# A minibinder against a Dialister metallophosphoesterase

The target was a metallophosphoesterase from Dialister, possibly a single domain of it.

Target sequence: MIYITGDCHGEFGKIQRFCRAVKTTRKDTMIILGDAGINISNGLKDLRKKQMLAQLPITLFCIHGNHEMRATRVVQVDRWGGRTDRKAYRLKDWHGGRVYVESAFPSILFARDGEAYDLDGTATLVIGGAYSPDKPMRLARGWPWYSDEQPDGRIRRRVEDAIRERQGKVDAVLTHTIPARYIPALHLRP

Starting binder: MPKRIFIFVVGAEIMSLEEVRRRREEARREGRSARVVLVGDPDAARALADYLRERGFDVEIVRAR

Folding the sequences together gives this model.
């Protein structure tokens, strides 16, 4: 079963209770629509959080949000919490796309922005949130959209390629705060 | 004909992907194609709906149950 939630911000009690109530397994997936709050400091607090989440009987599929580190910027930490120069995340095939995963925490997945996934027969495109943790940019959550939160050109190209490859047949878009003009394919024409 | 767009607002609630499939099937039975956007931020969802409606899309906002 595939489930969807938002706004965890480092608090996962609702997911823990849900797993217990529904009796989920690692074959079940919880999609978190940005700001899961897992990779914040790239230190021991993040590591302990991941150790706890890895005990949950569910696979987490996290969309990048505004107030967290992207998986691509996370490095391995030593036992004292010191950052190393070794990347923590690698790409792995998952449901027709690729996800970022750490080998120590195989049930905690991060989506690639601009990637499409086949989720229970639903062709799903992911467009993550802003890259900046700055609080003033959250004040632009209304319209007009905050320009510094736009995805870079590589993500836009990846989105365009994913849609073209599927001949415009994308059923769903998962997003956090991306402006409508950057959900390009789904039929901006009447 | 304009495409139907469902915007699911998914804040702190937990919903099933089956709800997305049900809404798409509903539109298909009405002879319309549909797209779905799942948005984690309610303010962003409203802004997206306004933007799309101004461009002639038929938009329905669905709150997660």
């Amino acid at each position: 079963m595939i489930y969807i939630t938002g706004d965890c911000h480092g608090e996962f009690g609702k997911i823990q209770r849900f797993c217990r109530a529904v009796k989920t397994t690692r074959k079940d997936t919880m999609i978190i629509l940005g700001d899961a709050g897992i990779n914040i400091s790239n230190g021991l607090k993040d590591l302990r959080k991941k150790q706890m989440l890895a005990q949950l009987p569910i696979t987490l599929f996290c969309i990048h949000g505004n107030h967290e580190m992207r998986a691509t910027r996370v490095v391995q930490v030593d036992r004292w919490g010191g950052r190393t120069d070794r990347k923590a995340y690698r790409l792995k095939d998952w449901h027709g796309g690729r996800v970022y995963v750490e080998s120590a925490f195989p049930s905690i997945l991060f989506a690639r922005d601009g990637e499409a996934y086949d989720l229970d027969g639903t062709a799903t495109l992911v467009i993550g949130g802003a890259y900046s943790p700055d609080k003033p940019m959250r004040l632009a959550r209304g319209w007009p959209w905050y320009s510094d939160e736009q995805p870079d050109g590589r993500i836009r190209r990846r989105v365009e390629d994913a849609i073209r490859e599927r001949q415009g047949k994308v059923d769903a878009v998962l997003t956090h705060t991306i402006p409508a003009r950057y959900i390009p394919a789904l039929h901006l024409r009447p | 004909m304009p495409k139907r767009i469902f915007i699911f607002v998914v804040g702190a609630e937990i919903m099933s992907l089956e709800e997305v499939r049900r809404r798409r099937e509903e539109a298909r039975r009405e002879g319309r194609s549909a797209r779905v956007v799942l948005v984690g931020d309610p303010d962003a969802a409203r802004a997206l709906a306004d933007y799309l409606r101004e461009r002639g899309f038929d938009v329905e906002i669905v709150r997660a149950r």

All structures and binding effects described here were predicted by computer, and none was measured in a laboratory.

## The loop at position 14 and the second helix

The first variant combined I14L, in a loop, with R55Y, in the second helix. It looked like a large step backward in predicted binding from the starting design, which remained the running best. Leu14 kept isoleucine's contacts with target Phe18 and Met30 and added Thr5, while Tyr55 lost arginine's faint contact with target Pro190. The pose shifted, and binder Met15 stopped packing against target Ile4. Either edit could have been responsible.

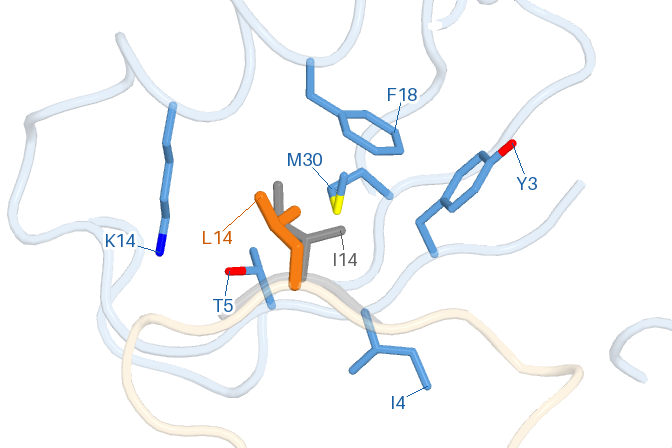
I14L near target Thr5, Phe18 and Met30, with the old side chain gray, the new one orange and target residues blue. The close-ups each come from a single predicted structure, whose polar contacts are dashed; the discussion ignores those that don't recur across predictions.

## The second strand and its surroundings

With V37F, in the second strand, the binder ranked above the running best in predicted binding and replaced it. Valine had touched only target Val173, whereas phenylalanine also reached Leu186 and Leu188. The larger ring probably covered more of this hydrophobic patch. Elsewhere, binder Leu17, Leu38 and Asp41 gained packing against target Ile4, Leu33 and His176, respectively.

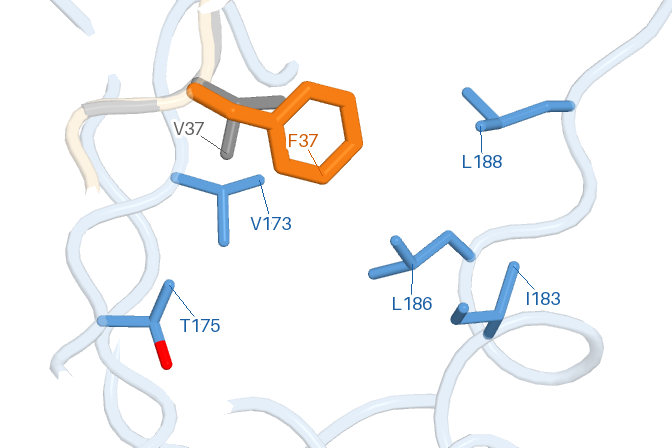
V37F beside target Val173, Leu186 and Leu188.

The S16D/G40R variant, altering two loop positions, was predicted to be a worse binder than the running best. Asp16 packed against target Met1 and Tyr3, which serine had only grazed. Arg40 gave up glycine's backbone hydrogen bond to target Thr175, formed a salt bridge with Asp7 and packed on Leu33 and His176. Binder Leu38 and Asp41 lost their packing on those last two residues. A new salt bridge thus did not guarantee improvement, although neither edit could be blamed individually.

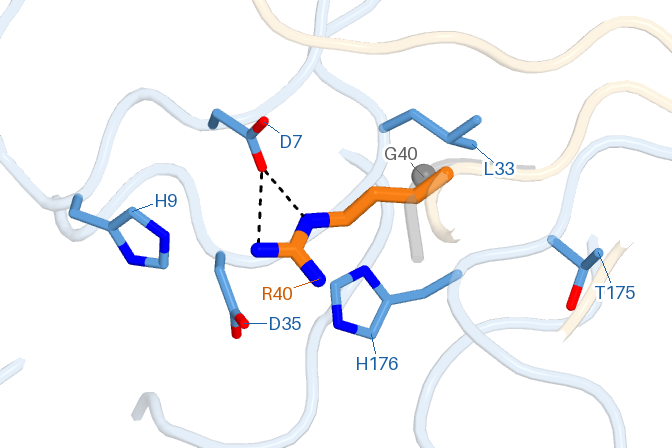
G40R among target Asp7, Leu33, Thr175 and His176.

Set against the running best, the A44V variant was an equivalent binder in the prediction. This second-helix position exchanged contact with target Thr177 for Leu139, while binder Gly40 and Asp41 lost backbone hydrogen bonds to target Thr175 and His176. The new hydrophobic contact may have offset those losses.

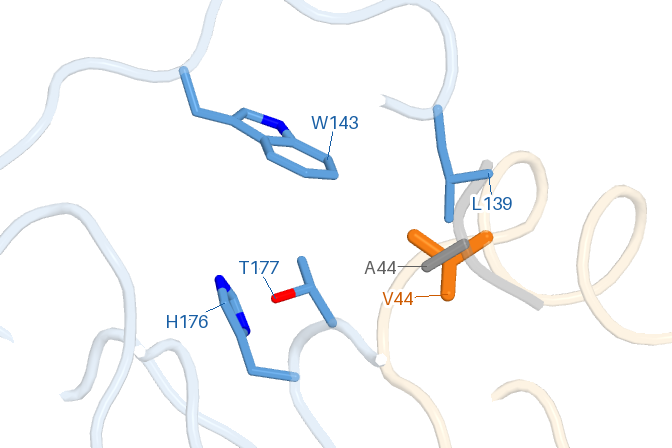
A44V near target Leu139, His176 and Thr177.

R35E/G56V, in the second strand and a later loop, appeared to make little difference to predicted binding. Glu35 retained arginine's packing on target Leu188 but lost its packing and hydrogen bond at Val170. Val56, like glycine, only brushed target Pro190. Since the charge reversal was tolerated, a positive charge at position 35 seemed dispensable.

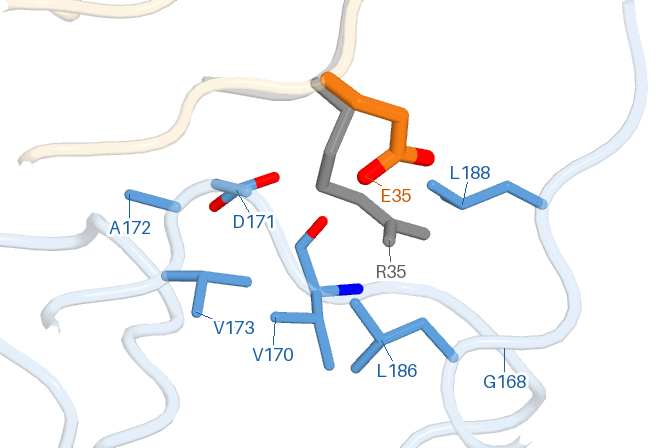
R35E near target Val170 and Leu188.

## The second helix and the loop before it

With D41Y/A47S, the binder was predicted to rank alongside the running best. In the loop, Tyr41 reproduced aspartate's backbone hydrogen bond to target His176 and its packing on His176 and Thr177. In the helix, neither alanine nor serine at position 47 made lasting contact. The backbone bond needed no particular side chain, which may explain the tolerance.

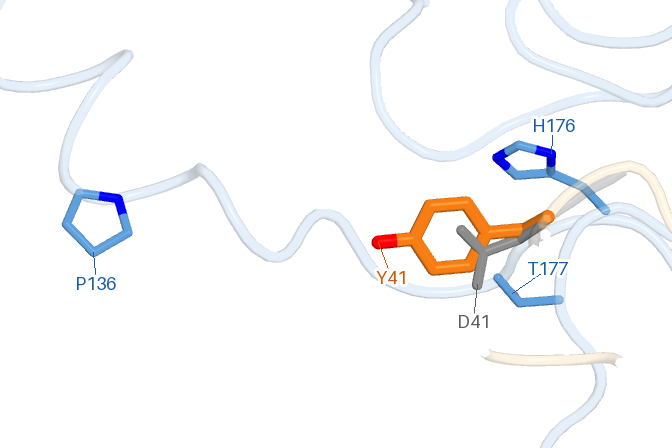
D41Y beside target His176 and Thr177.

The A47L variant was computed to bind about as well as the running best. Leucine reached target Leu139, Ala140 and Trp143, where alanine had made no steady contact. These were chemically suitable partners, and the contacts did not explain why no gain followed.

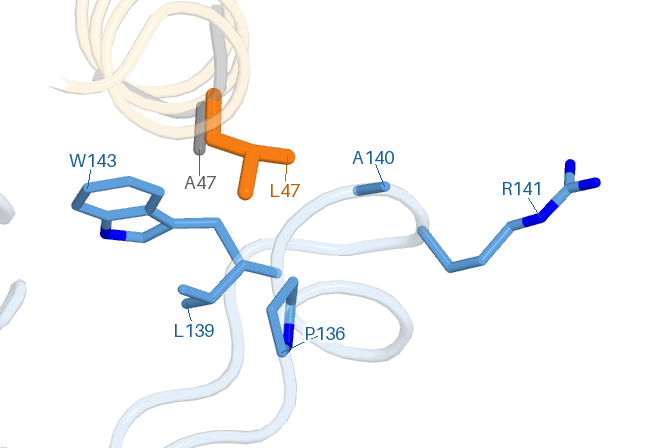
A47L facing target Leu139, Ala140 and Trp143.

The D43Y/Y51F variant, with both edits in the second helix, was expected to match the running best in binding. Position 43 had no persistent target contact with either side chain. Phe51 kept tyrosine's packing on target Ile183 and added Ala180, suggesting that this nonpolar surface had little need of the hydroxyl.

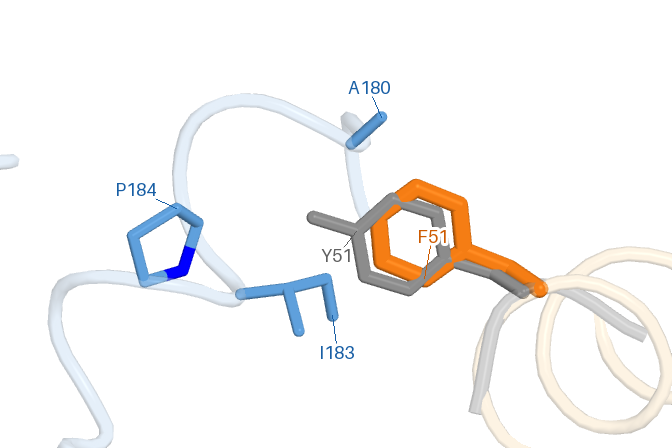
Y51F near target Ala180 and Ile183.

## The paired strand and neighboring loops

E13M/F37R looked like a major setback for predicted binding. The model could not place this variant reliably, so its contacts were unknown. Previously, the loop residue Glu13 had made a backbone hydrogen bond to target Thr5, and Phe37 had covered Val173, Leu186 and Leu188. Putting a charge against that hydrophobic patch was a plausible cause, but E13M may also have contributed.

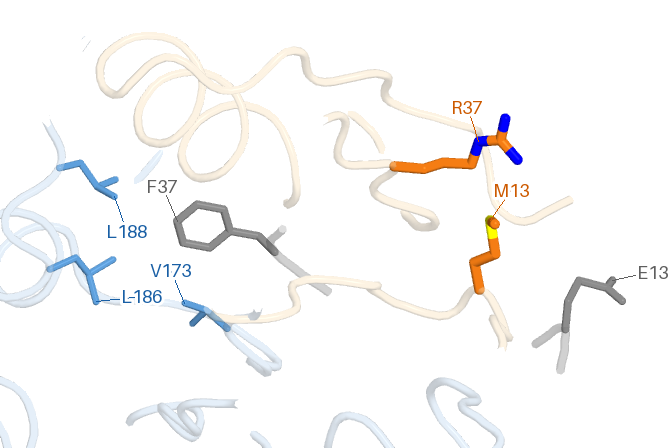
The E13M/F37R variant laid onto the earlier pose, with target Val173, Leu186 and Leu188.

With R35L/G40P, the binder ranked above the running best in predicted binding, and both edits were carried forward alongside Phe37. Leu35 lost arginine's hydrogen bond to target Val170 but packed on Val170, Asp171 and Leu188. Pro40, lacking an amide hydrogen, traded glycine's bond to target Thr175 for packing on Leu33 and His176. Binder Val10 gained a backbone hydrogen bond to target Gly6, while Phe37 lost contact with Leu188 and Asp41 with His176.

Leucine may have suited its largely nonpolar neighbors, and proline may have stiffened the loop, but neither edit was isolated. Arg40 had touched the same two residues in a variant predicted to bind worse, so those contacts alone were no explanation.

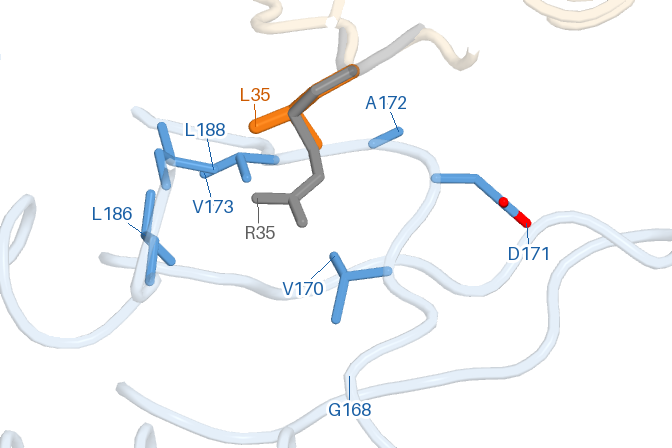
R35L beside target Val170, Asp171 and Leu188.

The I14L/L38I variant was predicted to be a worse binder than the running best. Leu14 kept target Phe18 and Met30 but exchanged Tyr3 for Thr5. In the strand, Ile38 retained packing on target Ile4 and Leu174 and backbone bonds to Val173 and Thr175, but lost Leu33. Binder Val10 also lost its bond to target Gly6. Both edits moved a side-chain branch without changing size, so shape was the likely issue.

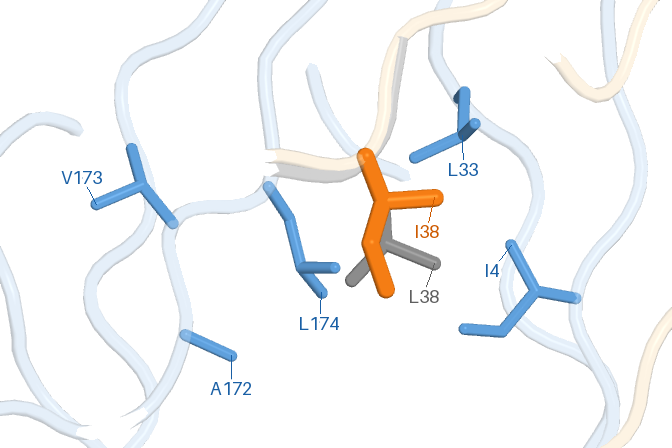
L38I among target Ile4, Leu33 and Leu174.

Compared with the running best, the V39I variant was an equivalent binder in the model. Both side chains packed on target Thr175 from the second strand, and the extra carbon found no new partner.

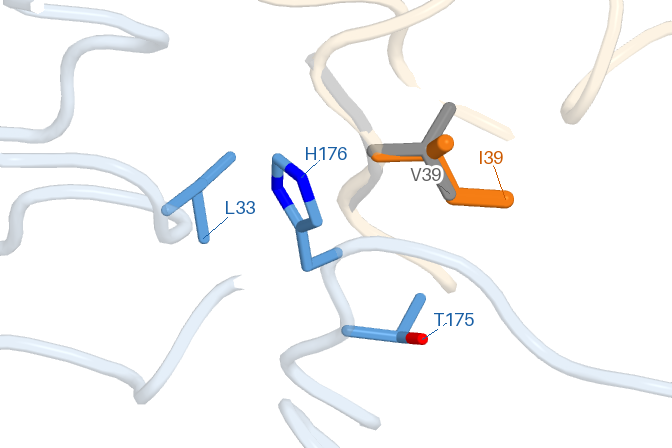
V39I beside target Thr175.

L38I alone appeared to leave predicted binding about where it was. Isoleucine again lost target Leu33 while keeping leucine's other contacts, and the bond between binder Val10 and target Gly6 again disappeared. Because these losses were tolerated, I14L became the likelier cause of the I14L/L38I decline, consistent with the first variant.

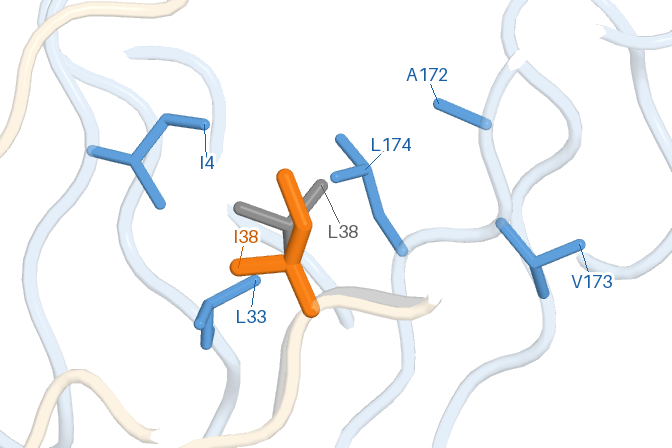
L38I with target Ile4, Leu33, Val173 and Leu174.

With V39I/A44S, the binder ranked level with the running best in predicted binding. Ile39 still packed on target Thr175. Ser44 grazed target Thr177 where alanine had grazed His176, probably too marginal a contact for the added hydroxyl to matter.

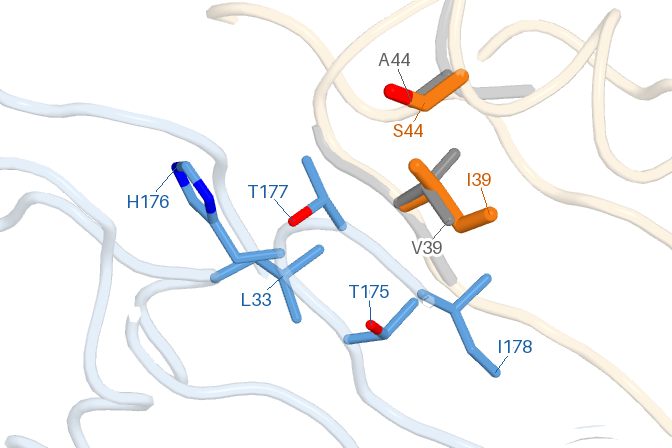
V39I/A44S near target Thr175, His176 and Thr177.

## The first helix and the second strand

The R21K variant was predicted to be as good a binder as the running best. In the first helix, arginine had only skimmed target Thr122, whereas lysine formed a salt bridge with Asp120 and a hydrogen bond to its backbone. Binder Glu18 also came close to Asp120, and repulsion between the like charges may have canceled the benefit.

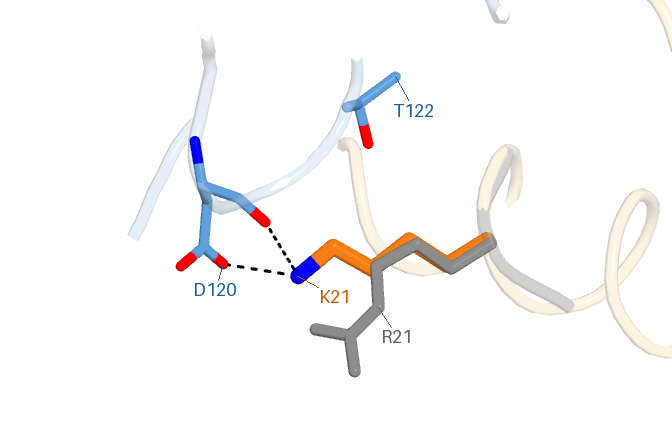
R21K near target Asp120 and Thr122.

The R21K/L38I variant, set against the running best, was computed to bind about equally well. Lys21 again paired with target Asp120, with binder Glu18 nearby, and Ile38 again lost target Leu33. Edits that had been neutral separately stayed neutral together.

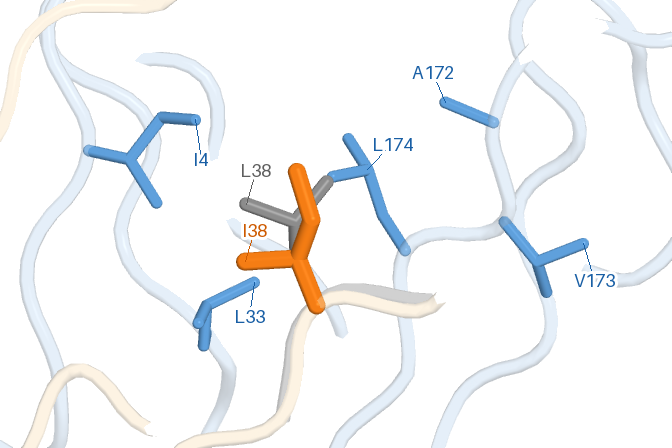
L38I of the R21K/L38I variant, near target Ile4, Leu33 and Leu174.

## The whole interface

The best design overall carried R35L/V37F/G40P. It was predicted to bind far better than the start, with a confidently modelled interface.

Final binder: MPKRIFIFVVGAEIMSLEEVRRRREEARREGRSALVFLVPDPDAARALADYLRERGFDVEIVRAR

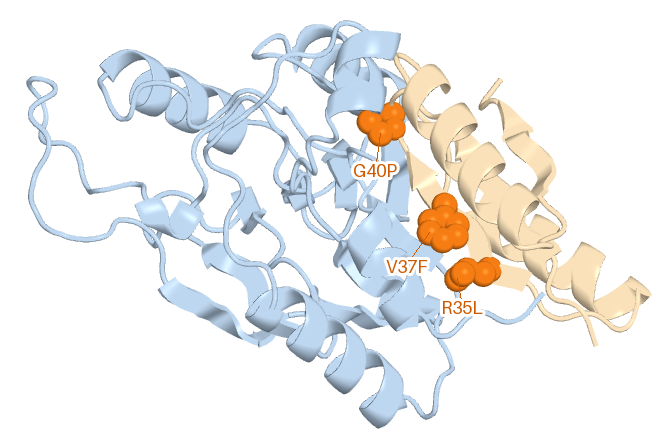
The final complex, with the target pale blue, the binder pale orange and the R35L/V37F/G40P side chains as orange spheres.

The predictions favored a binder that paired its backbone with two stretches of the target. Binder Val10, Gly11, Glu13, Met15 and Leu17 bonded along target Ile2 to Gly6, while Val36 and Leu38 bonded to Asp171, Val173 and Thr175. Hydrophobic side chains at binder positions 10, 14, 17, 38, 48, 51 and 57 packed around this framework, and Arg24 formed a salt bridge with target Asp171.

The clearest predicted preference was for a large hydrophobic ring at binder position 37, against target Val173 and Leu186. Leu35 and Pro40 were favored as a pair, and position 14 appeared to prefer isoleucine. Positions 21, 38, 39, 41, 43, 44, 47, 51 and 56 tolerated the edits tried without a clear gain. The predictions argued against leucine at 14 and arginine at 37 or 40, although each was tested only alongside another edit.